Engineer: The target is an HNH nuclease domain-containing protein from Caudoviricetes. Its site combines a helix face, strands and neighboring loops.

Target sequence: MRQKKLIKFEMRGDCMVCVSHAHNKDGYLRLLNRSGSGPRMKMYHRITYEATHGTIPEGYEVDHTCRNRACQNVKHLQLLTVAEHKAKTNKERSDDTRVAALDYKQETGCSVQHLAEKFNVKLSRAKCWERYWAKQPNS

Starting minibinder, 86 residues: QKSFADKSKEELRAILKKHAGNEEAMFYMIHAHLQGLSAEDVDELFDGIKDKKERKELKEIVKAMLKQDPKEGLKILAEVFREALQ

Analyst: All structures and outcomes here are predictions from evaluating modelled interfaces, not measurements. Each step is compared with the baseline, the best design so far.

Engineer: Take Q35R in binder helix 2, where glutamine rests against target I7. What happens?

Analyst: It ranks far worse. No reliable pose emerges, so a poor fit for the long, charged arginine is only a guess.

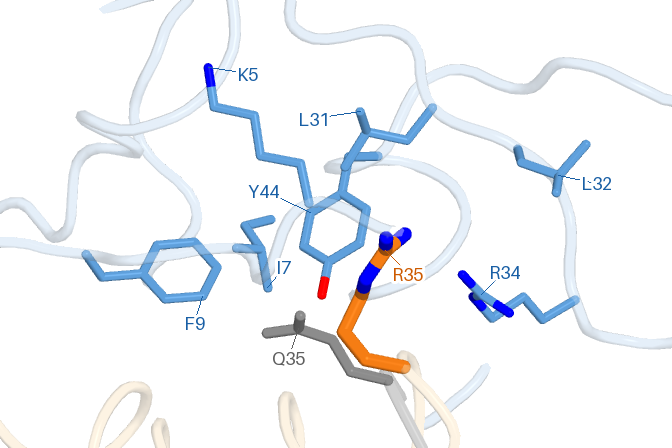
Q35R near target I7, F9 and Y44, with the old side chain gray, the new orange and target residues blue. Throughout, dashed lines are the polar contacts of just the one model drawn; some don't hold up in repeat predictions, and the text doesn't count them.

Engineer: And Q35W, replacing that same contact with target I7?

Analyst: It is a far poorer predicted binder. Tryptophan touches target I7, L31 and Y44, and binder H31 gains target T48. Extra contact may not compensate for losing glutamine's slim, polar shape.

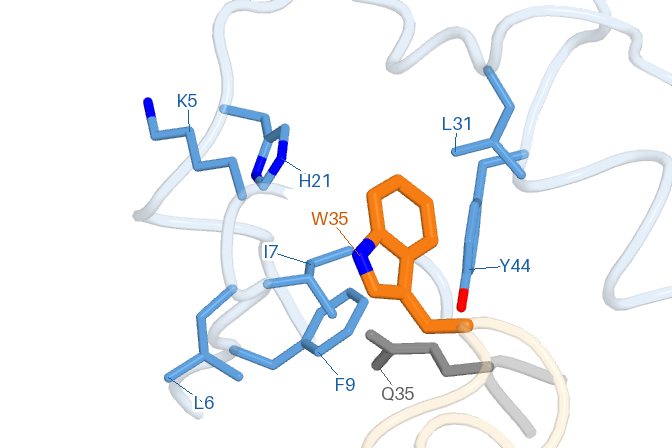
Q35W beside target I7, L31 and Y44.

Engineer: What about F27L/L34I/K63R? In helix 2, F27 touches target F9, M16 and Q72, and L34 touches target Y44 and I47. K63, in helix 4, has no consistent contact.

Analyst: This ranks far worse. With no dependable pose, the contacts cannot show which replacement is responsible.

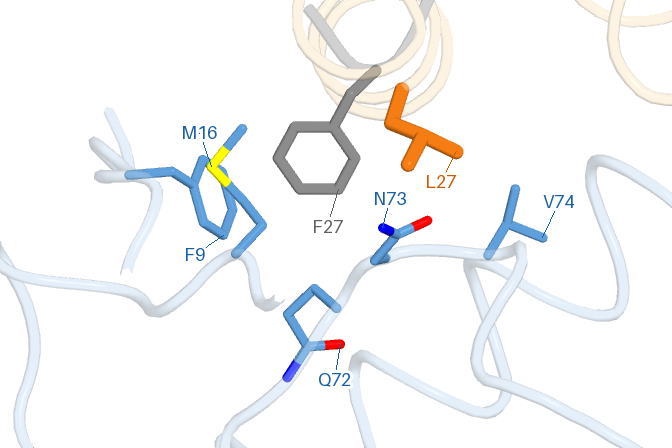
F27L overlaid on the baseline pose, near target F9, M16 and Q72.

Engineer: How does E23A/M26F/L85N fare? In helix 2, E23 hydrogen-bonds to target N73 and touches K75, while M26 has no stable partner. L85, in helix 5, meets target T52 and K75.

Analyst: It ranks worse. A23 still touches target K75, N85 hydrogen-bonds to it, and F26 stays unengaged. Binder A78 and F81 gain target T52 and K75 respectively, while binder D41 loses target L6. Removing an acid beside lysine may contribute, but nothing isolates that.

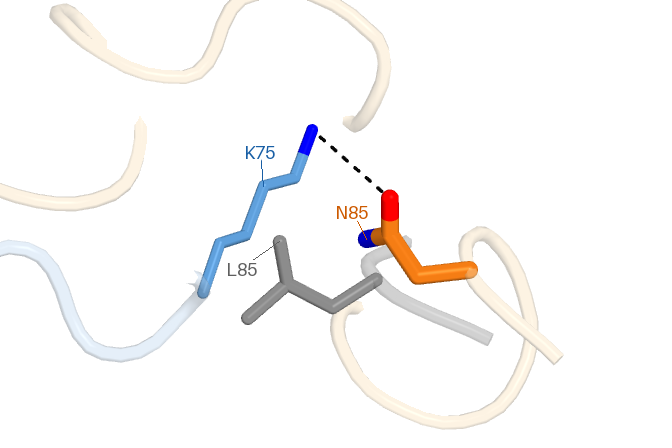
L85N beside target K75, with the old binder overlaid on the new pose.

Engineer: And F81A in helix 5, where the ring only grazes target T52?

Analyst: That is a better predicted binder and becomes the baseline. Alanine makes no lasting target contact, so the contacts leave the gain unexplained. Perhaps less bulk lets the helix settle.

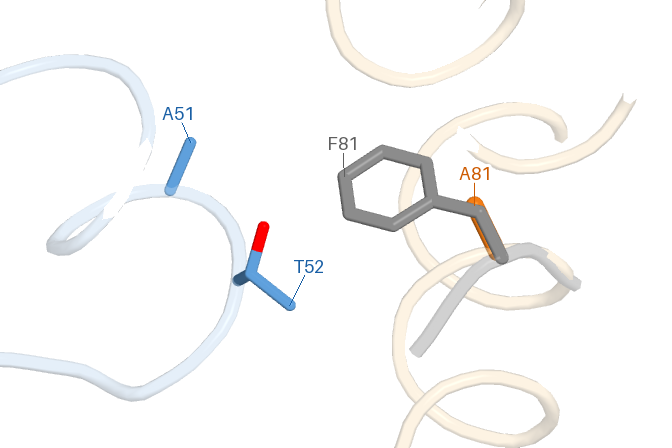
F81A near target A51 and T52.

Engineer: What does L37Q do, at a binder loop position without regular target contact?

Analyst: It ranks worse. Glutamine finds no partner either, so leucine may help support the binder's own fold.

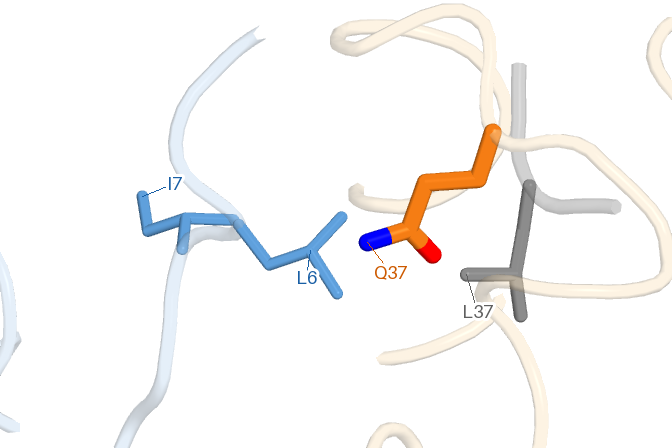
L37Q near target L6 and I7.

Engineer: Does Q35S, shortening the side chain against target I7, change things?

Analyst: It ranks far worse. Serine only brushes I7, suggesting that polarity without glutamine's reach is insufficient.

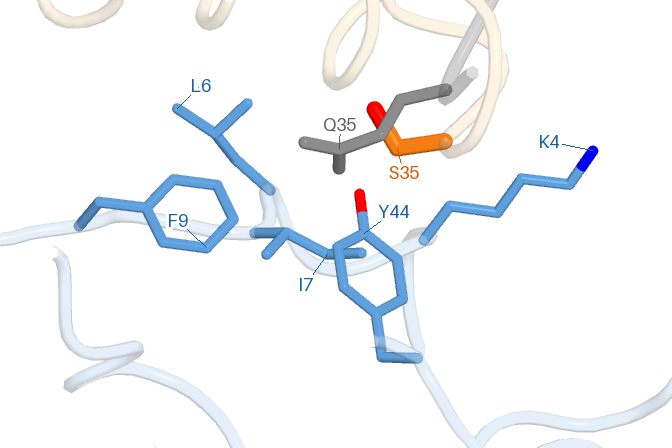
Q35S near target I7, F9 and Y44.

Engineer: Consider F27M/L34M/L45A. In this baseline, F27 meets target M16 and Q72, and L34 meets target Y44, I47 and A51. L45, in helix 3, has no consistent contact.

Analyst: This step ranks about the same, and the baseline stays. M27 touches target M16, N73 and V74, M34 adds target T48, and A45 reaches target L6. Flexible, nonpolar methionines plausibly suit both patches, though opposing effects could cancel.

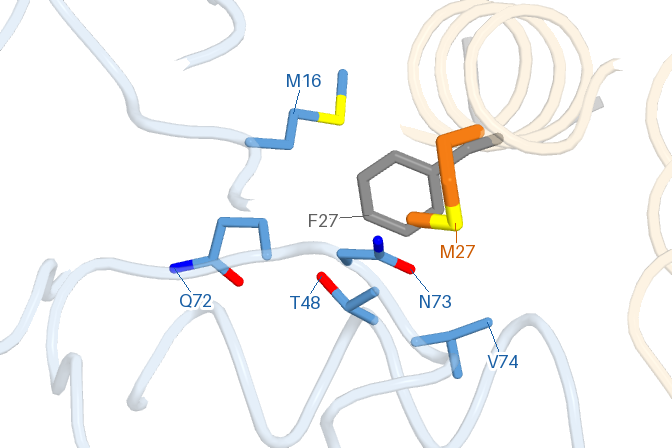
F27M beside target M16, N73 and V74.

Engineer: What about L34F alone, against target Y44, I47 and A51?

Analyst: It is a far poorer predicted binder. Phenylalanine keeps I47 and A51 but loses Y44. The rigid ring probably fits this helix face badly.

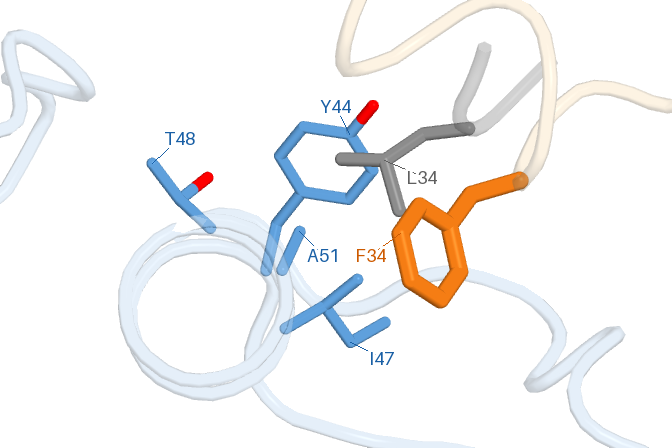
L34F against target Y44, I47, T48 and A51.

Engineer: And G36D, at a binder loop glycine with no stable target contact?

Analyst: It ranks far worse, without a trustworthy pose. The loop may need backbone angles that glycine adopts easily, or may not tolerate charge.

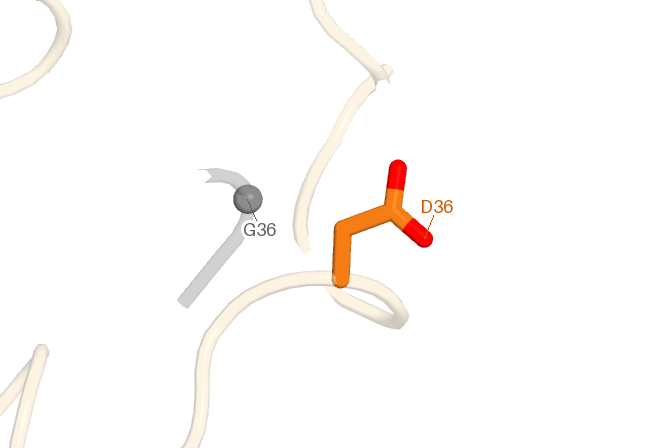
G36D overlaid on the baseline pose, with no target residue close enough to draw.

Engineer: How about E24I/L34V/E44W? E24 in helix 2 touches target M11, L34 lies against the target helix, and E44 in helix 3 touches target L6.

Analyst: The combination ranks far worse, and its placement is uncertain. Valine's shorter reach or the loss of the acids could matter, but these cannot be separated.

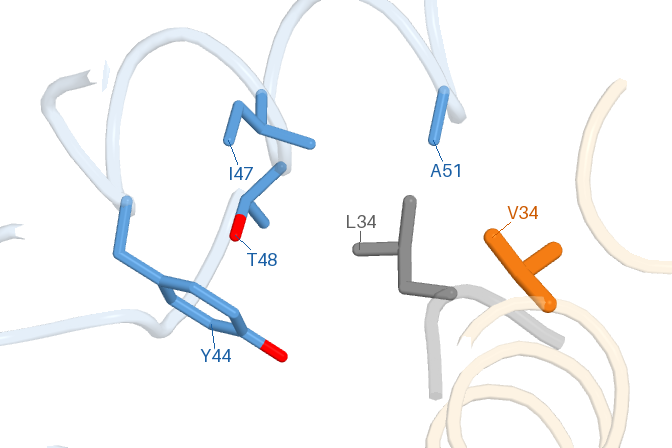
L34V overlaid on the baseline pose, near target Y44, I47 and A51.

Engineer: E24D/L34E/R82F also alters the contacts with target M11 and the target helix, plus the helix 5 arginine against target T52. The result?

Analyst: It is a far poorer predicted binder, with no reliable arrangement. Burying glutamate against a largely nonpolar patch could be costly, though the other replacements may contribute.

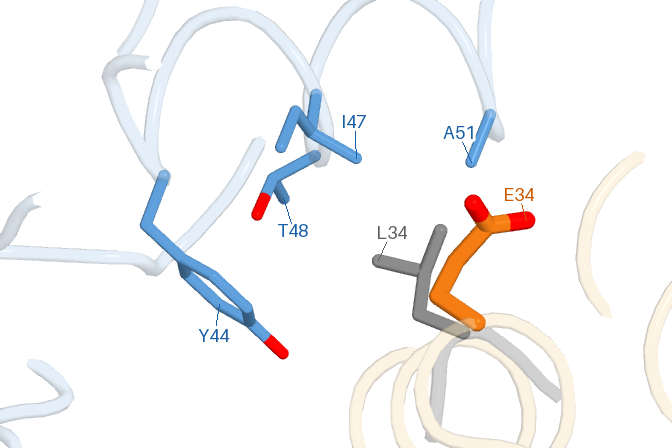
L34E overlaid on the baseline pose, near target Y44, I47 and A51.

Engineer: What of E24L/E44D/L85V? E24 touches target M11, E44 touches target L6, and L85 now skims target T52, H53 and V74.

Analyst: It ranks far worse. L24 keeps target M11, V85 meets target V74, and D44 only grazes target L6 and K8. The shorter acid may lack reach, but such modest changes hardly explain the large drop.

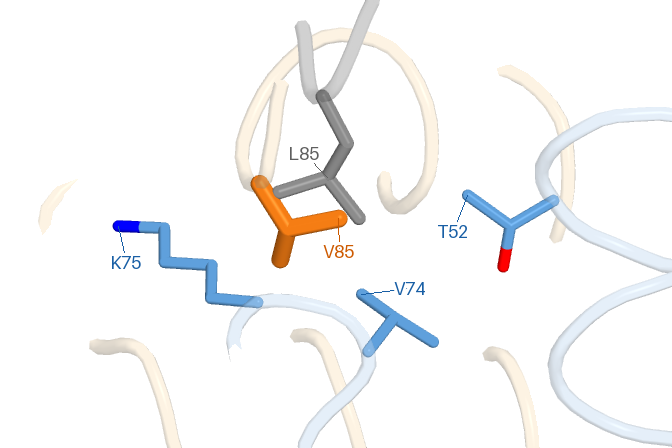
L85V near target T52, V74 and K75.

Engineer: And E23D/F27L/I30M, all in helix 2? E23 forms a salt bridge with target K75, F27 meets target M16 and Q72, and I30 brushes target T52.

Analyst: This ranks far worse and gives no dependable pose. Shortening the acid might strain the salt bridge, but that is speculation.

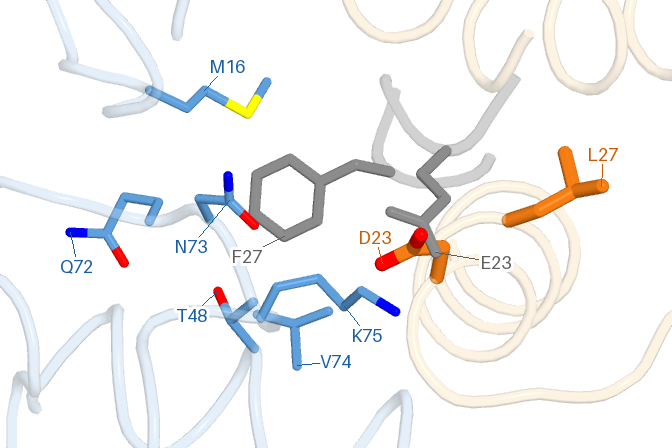
F27L and E23D overlaid on the baseline pose, near target M16, Q72 and K75.

Engineer: How does I30Y/Q35W/L45V do? I30 skims target T52, Q35 rests on target I7, and L45 lacks a regular partner.

Analyst: It is a far poorer predicted binder. Y30 hydrogen-bonds to target T48 and T52 and touches A51. W35 meets target I7, L31 and R34 and hydrogen-bonds to Y44, while V45 reaches target L6. However, binder F27 loses target Q72, and binder L34 loses target I47. The large rings may disturb existing packing, consistent with the poor result of Q35W alone.

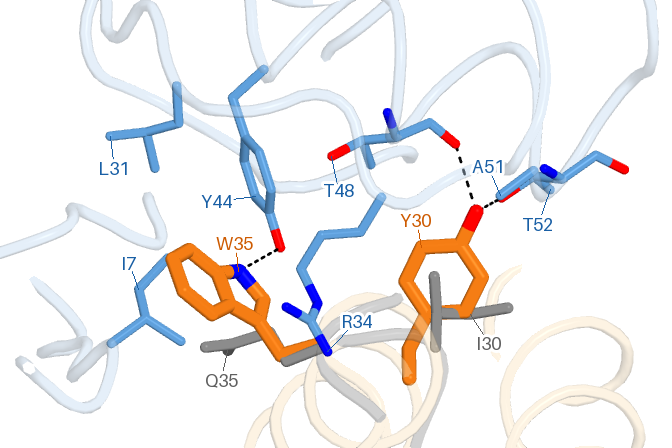
Q35W and I30Y among target I7, Y44, T48 and T52.

Engineer: What about F27L/L34I/E57T? F27 touches target M16 and Q72, L34 touches target Y44, I47 and A51, and E57 in helix 4 has no consistent contact.

Analyst: It ranks better and becomes the baseline. L27 meets target M16 and N73, I34 adds target T48, and binder H31 gains a hydrogen bond to the target Q72 backbone. T57 stays unengaged. Compact aliphatic side chains may seat helix 2 more snugly. Yet the same pair ranks far worse alongside K63R, without F81A or E57T, so context evidently matters.

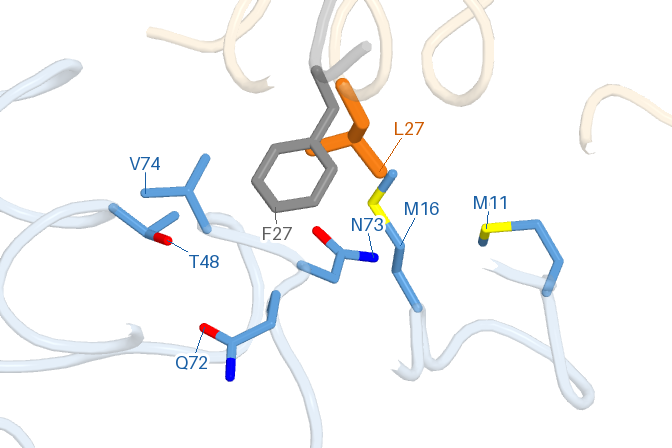
F27L beside target M16, Q72 and N73.

Engineer: And E24M/L27K/I34Q? E24 touches target M11, L27 touches target M16 and N73, and I34 covers target Y44, I47, T48 and A51.

Analyst: It ranks about level, so the baseline stays. The pose shifts: M24 spreads over target F9, E10, M11 and M16, and K27 touches target F9 and M16 while hydrogen-bonding to T48 and the Q72 backbone. Q34 keeps only target I47 and A51. Binder Y28 and H31 lose target M16 and gain target K8 and I7 respectively. Gains and losses may balance.

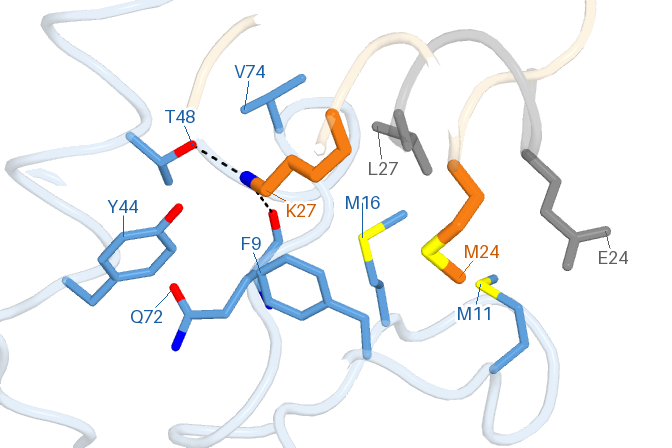
L27K and E24M near target F9, M11, M16, T48 and Q72.

Engineer: Which design is best overall?

Analyst: The one carrying F27L/L34I/E57T/F81A, a far better predicted binder than the start.

Its sequence: QKSFADKSKEELRAILKKHAGNEEAMLYMIHAHIQGLSAEDVDELFDGIKDKKERKTLKEIVKAMLKQDPKEGLKILAEVAREALQ

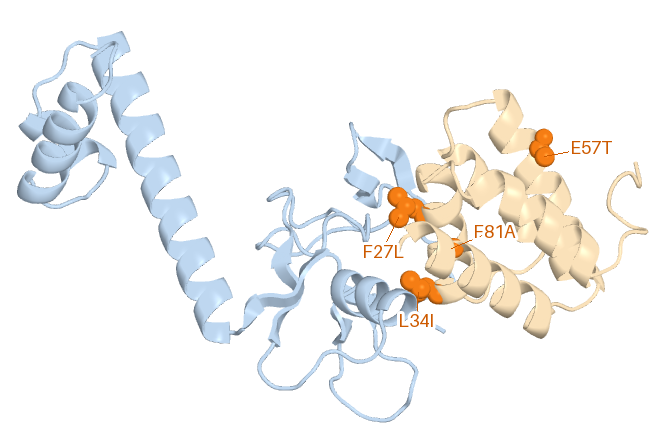
The whole complex, with the target pale blue, the binder pale orange and the F27L/L34I/E57T/F81A side chains as orange spheres.

Engineer: So what does this target want from a binder?

Analyst: The predictions favor an interface carried by helix 2. Binder Y28 hydrogen-bonds to the target F9 backbone, and H31 to target Y44 and the Q72 backbone, though neither is varied here. Glutamine suits position 35, where it now hydrogen-bonds to the target I7 backbone. Medium aliphatic side chains suit position 27, against target M16, and position 34, against the target helix, although one polar combination ranks similarly in a shifted pose.

At the edges, the favored design pairs binder E23 and E44 with target K75 and K8, rests binder R82 and L85 on target T52 and V74 respectively, and keeps position 81 small. The predictions favor retaining G36 and L37 in the binder loop, and avoiding arginine, tryptophan or serine at 35 and phenylalanine at 34. More contacts alone do not make a better predicted binder.